Dynein light chain, a small subunit of the dynein motor complex, is the target here, and the binder is a nanobody. Structures and outcomes alike are a model's computed estimates of the interface, not laboratory measurements, so whether any design truly binds is unknown.

Target sequence: MGSSTDRTVTVKSVDMSQEMQSDALEITNRAVEQFTMEKDIAAQIKREFDKKFQPTWHCIVGKSFGSYVTHETRHFIYFYIGNLAVLLFKSG

Starting design: QVQLQESGGGLVQAGGSLRLSCAGSGRMVNIKSVAWFRQAPGKEREFVSSIFNSGSLKVYRDSVKGRFTIARDNAANAVYLQMNSLKPEDTAVYYCAAQVSFKSYHYWGQGTQVTVSS

Modelled complex:
């Protein structure tokens, strides 16, 4: 059965335009359908964001992690897609 | 031209429920997603929840996850926000907005007041 067709996203923290947020969620949804390793998911999200919104983006994907980062204003999102946490931000 | 109309707001006691509706009228073009935003007096408008046209993603801000449920009824050309376990901090004007592919939210409703008393 298509158990992966409906996903729930929880936005934990965001400082980002609504367009950019929408893109982050769509790109992530495609990445989790295509890749199983967390590092590959993170790499795909980062690469697509660098291409669309200019370097330099950073992405961390995992089920549990602490983080402390400095980001450019309006270029940060932290969300869960299902049980997977995604941190995406621009710095540099 | 597309118009969005919110309904279902009102006064409710804490712990209560309300169901907001966002009905579209006119020609609905390629809508990517429909979202609910809210704005309390003196605060910035904030994202609450959204549903993508494909139905593959339902998105919630953390503070409403588990209390609010978003759903779409394509036959009625409407999106609903079921709000349960309401708290005084949910008090705001709620707006629905529709996003056309790869652009900002183009279409906005007039807003519906939700007031949660303790």
């Amino acid at each position: 059965m298509g158990s992966s067709t409906d996903r729930t996203v929880t936005v934990k923290s965001v400082d980002m335009s609504q367009e950019m947020q929408s893109d982050a969620l769509e790109i992530t949804n495609r990445a989790v359908e295509q890749f199983t390793m967390e590092k590959d998911i993170a790499a795909q999200i980062k690469r697509e964001f660098d291409k669309k919104f200019q370097p330099t983006w950073h992405c961390i994907v995992g089920k549990s992690f602490g983080s402390y980062v400095t980001h450019e204003t309006r270029h940060f999102i932290y969300f869960y897609i299902g049980n997977l946490a995604v941190l995406l931000f621009k710095s540099g | 031209q597309v118009q969005l109309q919110e309904s279902g707001g009102g006064l409710v006691q804490a712990g209560g429920s309300l169901r907001l509706s966002c009905a579209g009228s006119g020609r609905m073009v390629n809508i990517k997603s429909v979202a609910w935003f809210r704005q309390a007096p003196g605060k910035e408008r904030e994202f609450v929840s959204s549903i993508f046209n494909s139905g593959s993603l339902k998105v919630y801000r953390d503070s409403v996850k588990g209390r609010f449920t978003i759903a779409r009824d394509n036959a009625a050309n409407a999106v609903y926000l079921q709000m349960n376990s309401l708290k005084p901090e949910d008090t705001a004007v709620y707006y629905c907005a529709a996003q056309v592919s790869f652009k900002s939210y183009h279409y906005w409703g007039q807003g519906t007041q939700v007031t949660v008393s303790s």

Residues are numbered sequentially along each chain. In the starting model, the binder's CDR2 and the framework just after it run beside target strand residues R7 to K12. Backbone hydrogen bonds link binder S56, K58, Y60 and D62 to that strand, and D62 also forms a salt bridge with target K12. Binder L57 and V59 reach target L25, and L57 also touches N29. On the neighbouring helix, binder K32 in CDR1 forms salt bridges with target D23 and E26, F52 rests on S22, Q99 hydrogen-bonds to S22, and F37 and Y105 cover Q18.

Each mutant below is built on the incumbent, the best-ranked design at that point. Try to guess each answer before reading it.

F102Y/Y105R

Both substitutions fall in CDR3. One adds a hydroxyl to an aromatic ring; the other replaces a ring with a positive charge. Does the pair help?

Prediction: The mutant ranks better than the starting design and becomes the incumbent. F102 only grazed the target's helix, and Y102 has no lasting contact. Y105 lay against target Q18, whereas R105 just brushes E19. Attraction between arginine and that acidic residue may contribute. L57 also gains contact with target R7 and V9, but the two substitutions were not separated, so neither earns the credit.

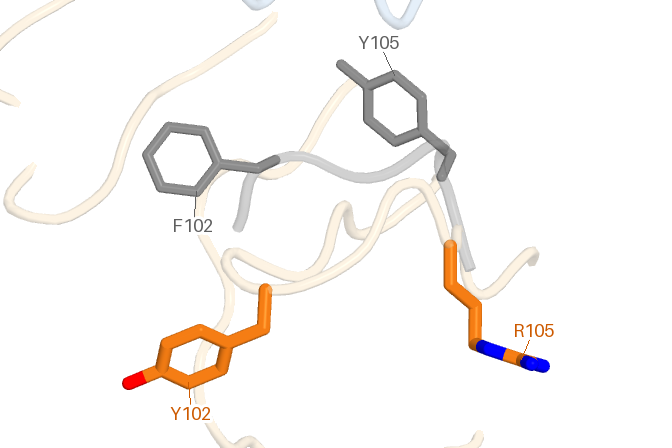
F102Y/Y105R, with the old side chains in gray and the new ones in orange; no target residue, which would be blue, is close enough to be drawn. Here and below, any dashes link polar atoms that lie close in one sampled model; the text counts only contacts that most of the models share.

S56G/L57Y

In CDR2, S56 loses its side chain while L57 becomes a larger, polar aromatic. Can the loop accommodate both?

Prediction: Predicted affinity falls sharply, and the incumbent stays. S56 had made a backbone hydrogen bond to target R7, and L57 had nestled against R7, V9 and N29. The model places neither replacement reliably. Glycine's added flexibility and tyrosine's bulk are both plausible causes, and the pair cannot tell them apart.

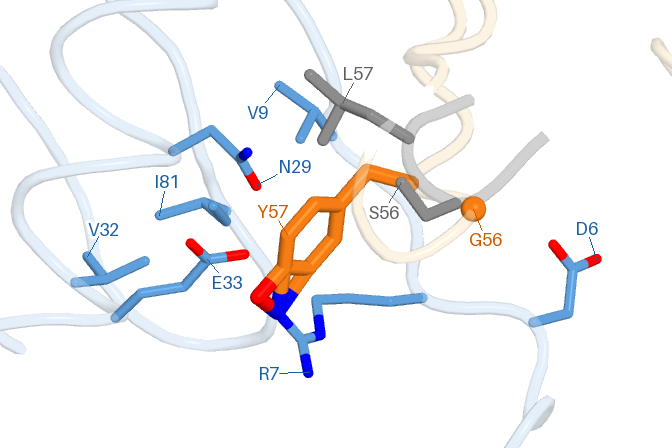
S56G/L57Y beside target residues D6, R7, V9, N29, V32, E33 and I81.

L57R/V59L

Two CDR2 positions change: L57 gains a long, charged side chain, and V59 becomes a slightly larger hydrophobic. What is the net effect?

Prediction: This mutant is expected to be a weaker binder, so the incumbent is kept. R57 leaves R7 and V9 for target R30 and E33, while L59 touches more of the target than V59 did, adding R7, N29 and I81. The binder shifts, and backbone hydrogen bonds from K58 to V9 and from Y60 to V11 disappear. Placing arginine near target R30 brings like charges together, a possible part of the cost.

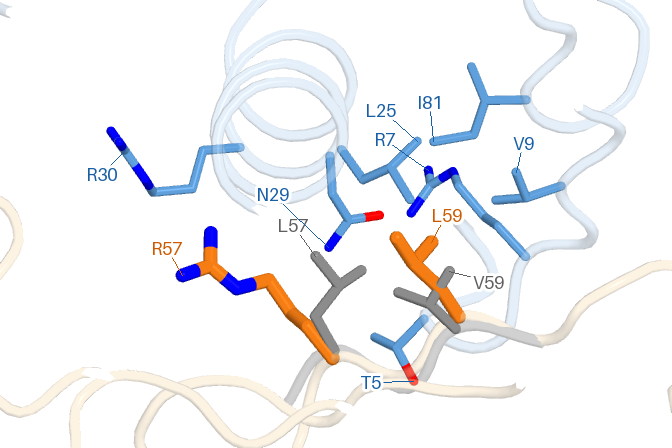
L57R/V59L, with the old binder laid onto the new pose, near target residues T5, R7, V9, L25, N29, R30 and I81.

K58Q

A single CDR2 substitution exchanges a positive charge for a neutral amide. Does the side chain matter here?

Prediction: The predicted effect is strongly negative, and K58 remains in the incumbent. The listed contacts do not explain why: the backbone hydrogen bonds to target R7 and V9 are the same before and after. The loss of positive charge is the clearest chemical difference, but its role is only an inference.

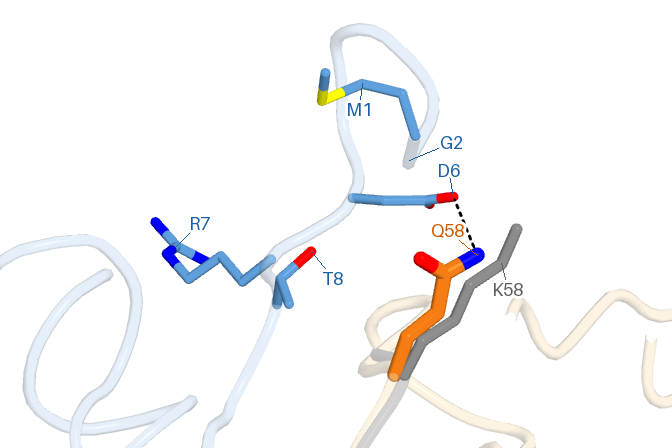
K58Q beside target residues M1, G2, D6, R7 and T8.

F52L/L57D

Still in CDR2, F52 becomes a smaller hydrophobic and L57 becomes acidic. Can the interface absorb both?

Prediction: The mutant ranks far worse and is not carried forward. F52 had lightly touched target S22, L25 and E26, and L57 had covered R7, V9 and N29; neither new side chain is placed with confidence. A charged aspartate is a poor substitute for leucine beside hydrophobic V9, which may explain part of the drop. The share due to F52L is unknown.

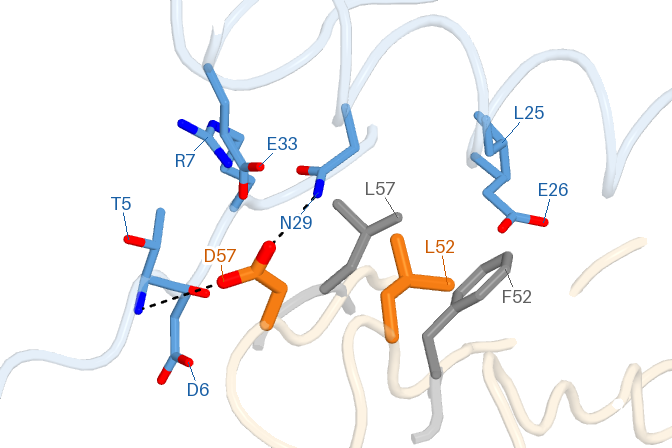
F52L/L57D beside target residues T5, D6, R7, L25, E26, N29 and E33.

K32L/S56H

CDR1 trades a positive charge for a hydrophobic side chain, while CDR2 gains an imidazole. Which matters more, the loss or the gain?

Prediction: The mutant underperforms the incumbent in silico by a wide margin, so neither substitution is retained. K32 had salt bridges with target D23 and E26; L32 merely skims E26. H56 keeps the backbone hydrogen bond to R7 and adds a hydrogen bond to D6. Those gains do not rescue the pair, and losing the charge opposite two acidic residues is a likely reason.

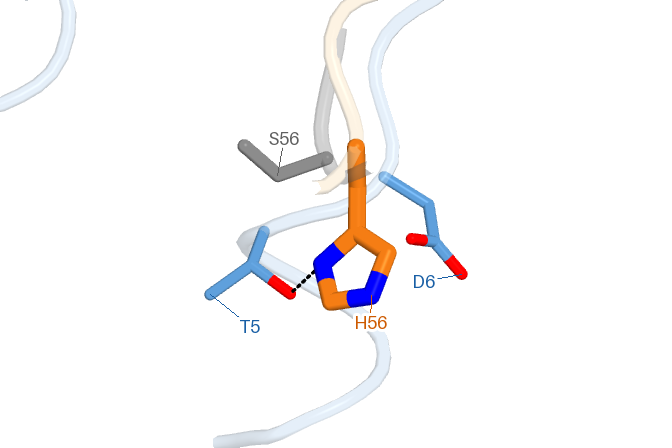
S56H beside target residues T5 and D6.

K32H/V59W

Histidine is usually less positively charged than lysine, and tryptophan is much larger than valine. How do these CDR1 and CDR2 substitutions fare together?

Prediction: Predicted affinity drops steeply; the incumbent survives. K32's salt bridges with target D23 and E26 are no longer seen, and V59's contacts with V9 and L25 are replaced by a tryptophan of uncertain position. Weaker charge and excess bulk could each contribute, but this pair does not apportion the loss.

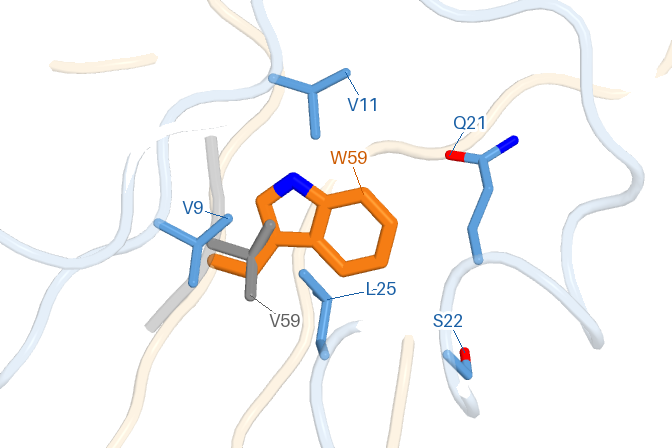
V59W beside target residues V9, V11, Q21, S22 and L25.

K32F/V59L

Could an aromatic ring in CDR1, paired with a modest enlargement in CDR2, make up for the missing charge?

Prediction: It does not; the mutant is expected to be a much weaker binder, and the incumbent is unchanged. F32 still touches target E26 but cannot form the salt bridges K32 made with D23 and E26. L59 extends its contacts to R7 and N29, yet the binder shifts and K58's backbone hydrogen bond to V9 gives way to one with T5. The lost charge is again a reasonable suspect, though V59L may add to the harm.

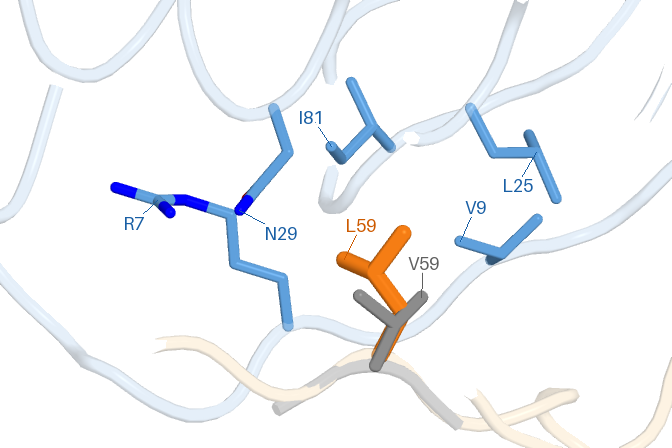
V59L, with the old binder laid onto the new pose, near target residues R7, V9, L25, N29 and I81.

S56W/K58N

Two CDR2 residues on either side of L57 change, one to a large aromatic and one to a short, neutral amide. Is the strand pairing preserved?

Prediction: The mutant ranks far below the incumbent, which stays in place. In the incumbent, S56 makes a backbone hydrogen bond to target R7, and K58 makes them to R7 and V9. Neither replacement is modelled confidently, so the fate of those bonds is unclear. Tryptophan's bulk may disturb the loop, but K58N could be equally responsible.

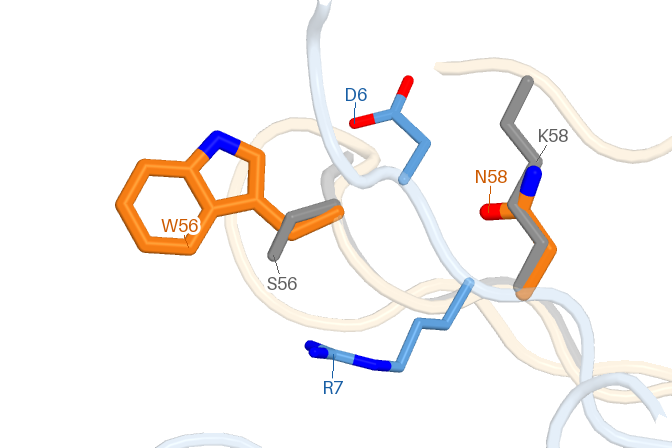
S56W/K58N, laid onto the earlier design's pose, beside target residues D6 and R7.

K32R

This lone CDR1 substitution keeps the positive charge but changes the group that carries it. Is arginine any different from lysine?

Prediction: Yes, predicted affinity rises, and R32 enters the incumbent alongside Y102 and R105. The salt bridges with target D23 and E26 remain, and R32 also lies against S22. Arginine's broader charged group may let it hold the acidic pair while covering more of the helix. With only one substitution made, the gain belongs to K32R.

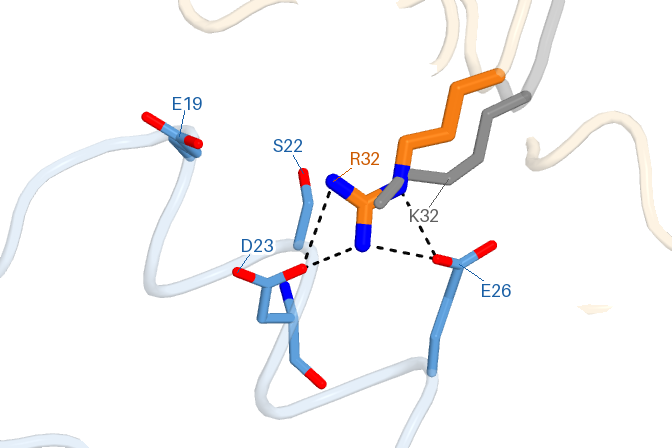
K32R beside target residues E19, S22, D23 and E26.

L57F

One CDR2 hydrophobic replaces another, but the newcomer is a bulky ring. Is hydrophobicity enough?

Prediction: Apparently not: the mutant ranks far worse, and L57 is retained. L57 had touched target R7, V9, L25 and N29; F57 meets N29 and E33 instead. The binder shifts, R32 loses its contact with S22 and its salt bridge with D23, and it ends up near the like-charged target R30. The ring's size probably prevents it from settling where leucine did.

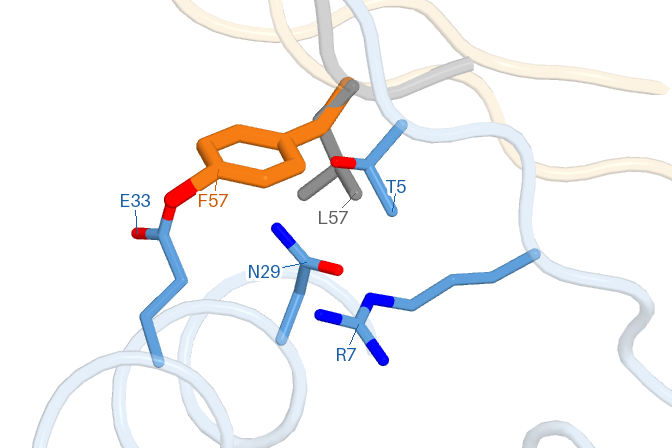
L57F, with the old binder laid onto the new pose, near target residues T5, R7, N29 and E33.

R32S/S56Y

CDR1 loses its charge and length, while CDR2 gains a large polar aromatic. Can the second offset the first?

Prediction: The predicted effect is strongly negative, leaving the incumbent intact. R32 had covered target S22 and held D23 and E26 through salt bridges; S32 has no lasting contact. Y56 makes a backbone hydrogen bond to R7, and Y102 gains contact with D23, but neither compensates. Serine's lack of charge is a likely cause, with any harm from S56Y unresolved.

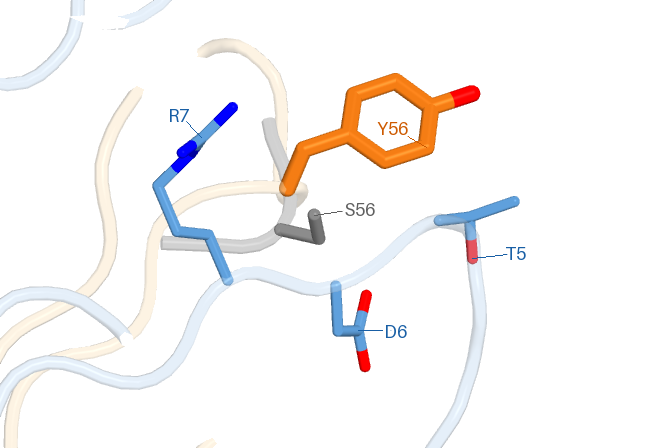
S56Y beside target residues T5, D6 and R7.

L57Y

Tyrosine at this CDR2 position was seen earlier alongside S56G. What does it do alone?

Prediction: On its own it still ranks far below the incumbent, so leucine stays. Y57 gives up target R7, V9 and L25, keeps N29, and adds T5 and E33. The binder shifts, and R32 loses S22 and its salt bridge with D23. As with phenylalanine, aromatic bulk seems a poor match for the space leucine fills.

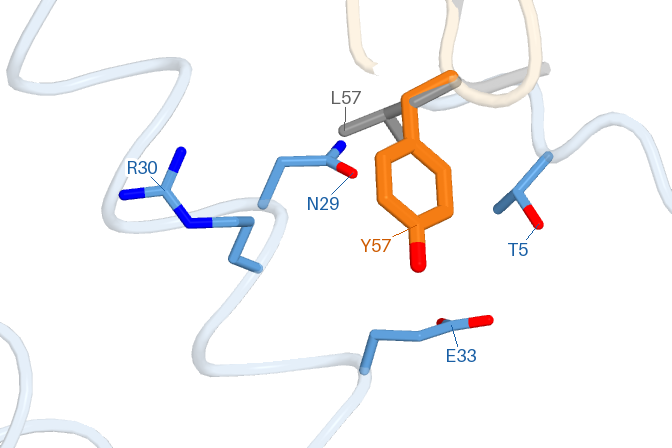
L57Y, with the old binder laid onto the new pose, near target residues T5, N29, R30 and E33.

S54D/L57I

In CDR2, S54 becomes acidic and L57 becomes its own isomer. Is so mild a change at 57 tolerated?

Prediction: The pair is expected to bind much more weakly, and the incumbent holds. Residue 54 has no lasting target contact before or after. I57, however, loses R7, V9, L25 and N29 and touches only E33, in a different overall pose. Isoleucine's different shape may matter, but the new negative charge at 54 cannot be excluded.

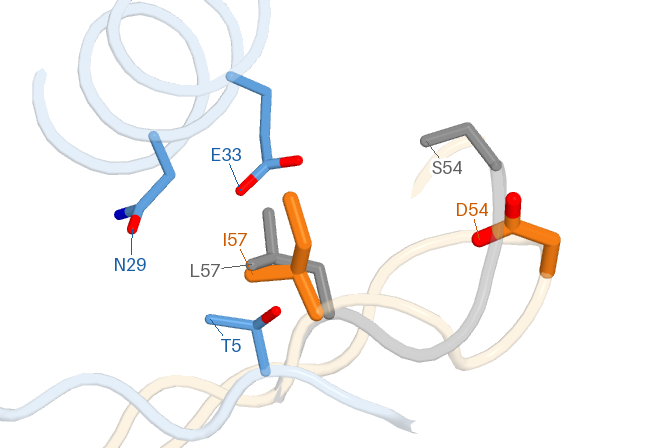
S54D/L57I, with the old binder laid onto the new pose, near target residues T5, N29 and E33.

V59W/K103Y

Tryptophan returns at CDR2 position 59, now with a CDR3 lysine turned into tyrosine. Does the new partner help?

Prediction: It does not; the mutant underperforms badly in silico and is set aside. V59 had fitted against target V9 and L25, and K103 had only brushed E19. Neither new side chain has a dependable position. Tryptophan may be too large for the site, though K103Y also removes a positive charge near acidic E19.

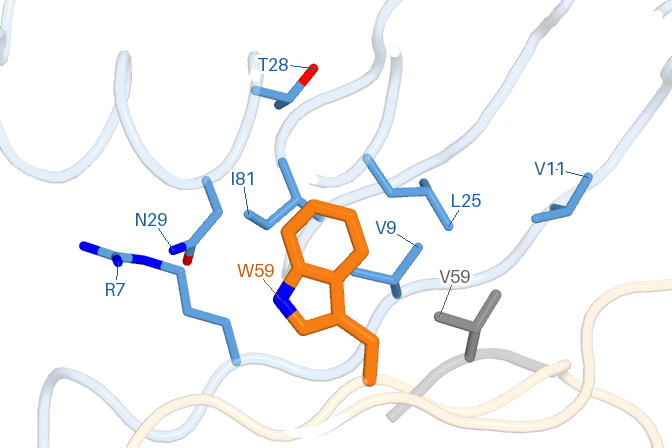
V59W beside target residues R7, V9, V11, L25, T28, N29 and I81.

G55S/H106F

CDR2 gains a small polar side chain, and CDR3 exchanges an imidazole for a hydrophobic ring. Do these modest changes register?

Prediction: The mutant outperforms the incumbent in silico and replaces it. G55 had no lasting target contact, whereas S55 lightly touches E26 and N29. H106 had grazed Q18, and F106 now rests firmly against it. A larger nonpolar ring may cover that residue better, but the two substitutions were never separated.

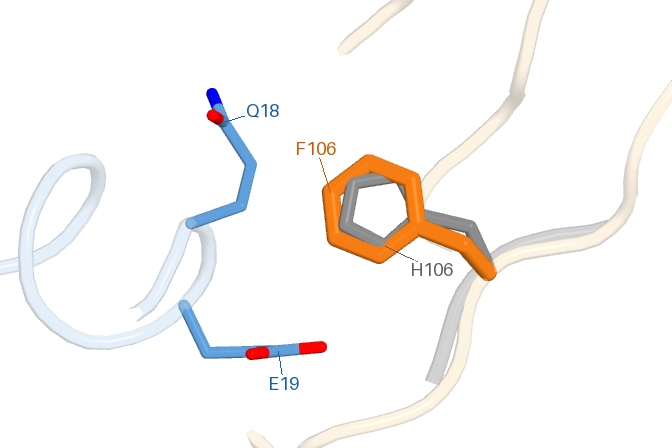
H106F beside target residues Q18 and E19.

The overall best design carries K32R, G55S, F102Y, Y105R and H106F, and ranks far better than the starting design.

Final design: QVQLQESGGGLVQAGGSLRLSCAGSGRMVNIRSVAWFRQAPGKEREFVSSIFNSSSLKVYRDSVKGRFTIARDNAANAVYLQMNSLKPEDTAVYYCAAQVSYKSRFYWGQGTQVTVSS

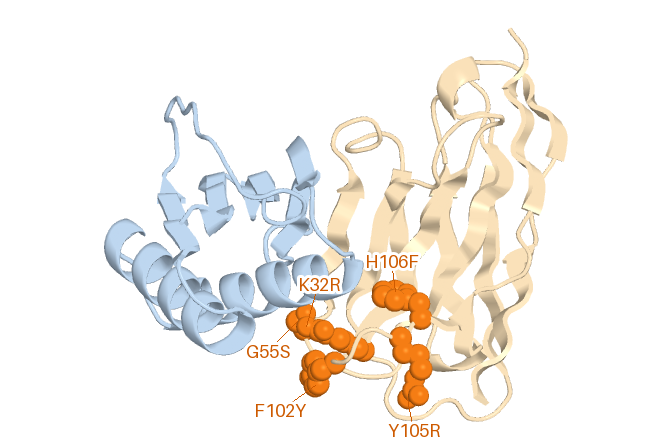
The whole final complex, with the target in pale blue, the binder in pale orange, and the side chains that differ from the start as orange spheres.

What this target wants from a binder

The predictions favor a positive charge at binder position 32, facing target D23 and E26. Arginine ranks above lysine in a direct comparison, while every mutant with leucine, histidine, phenylalanine or serine there ranks far worse, always with a second substitution present.

Position 57 calls for leucine, which lies against target R7, L25 and N29 in the final model. Phenylalanine and tyrosine fail alone; arginine, aspartate and isoleucine fail in pairs. Avoid aromatic bulk here, and treat charge or a changed shape as risky.

Keep valine at 59, against target V9 and L25. Leucine and tryptophan appear only in losing pairs, so the case against them is suggestive. Keep lysine at 58: glutamine alone is predicted to be costly, even with the backbone bonds intact. Serine at 56 is the cautious choice, since glycine, histidine, tryptophan and tyrosine all appear in losing pairs.

Around target Q18 and E19, the favored CDR3 combines Y102, R105 and F106, with S55 added in CDR2 alongside F106. These came in pairs, so their separate values remain open. Binder F37, Y60, D62, K65 and Q99 also support the modelled interface but were never varied; preserving them is prudent rather than proven.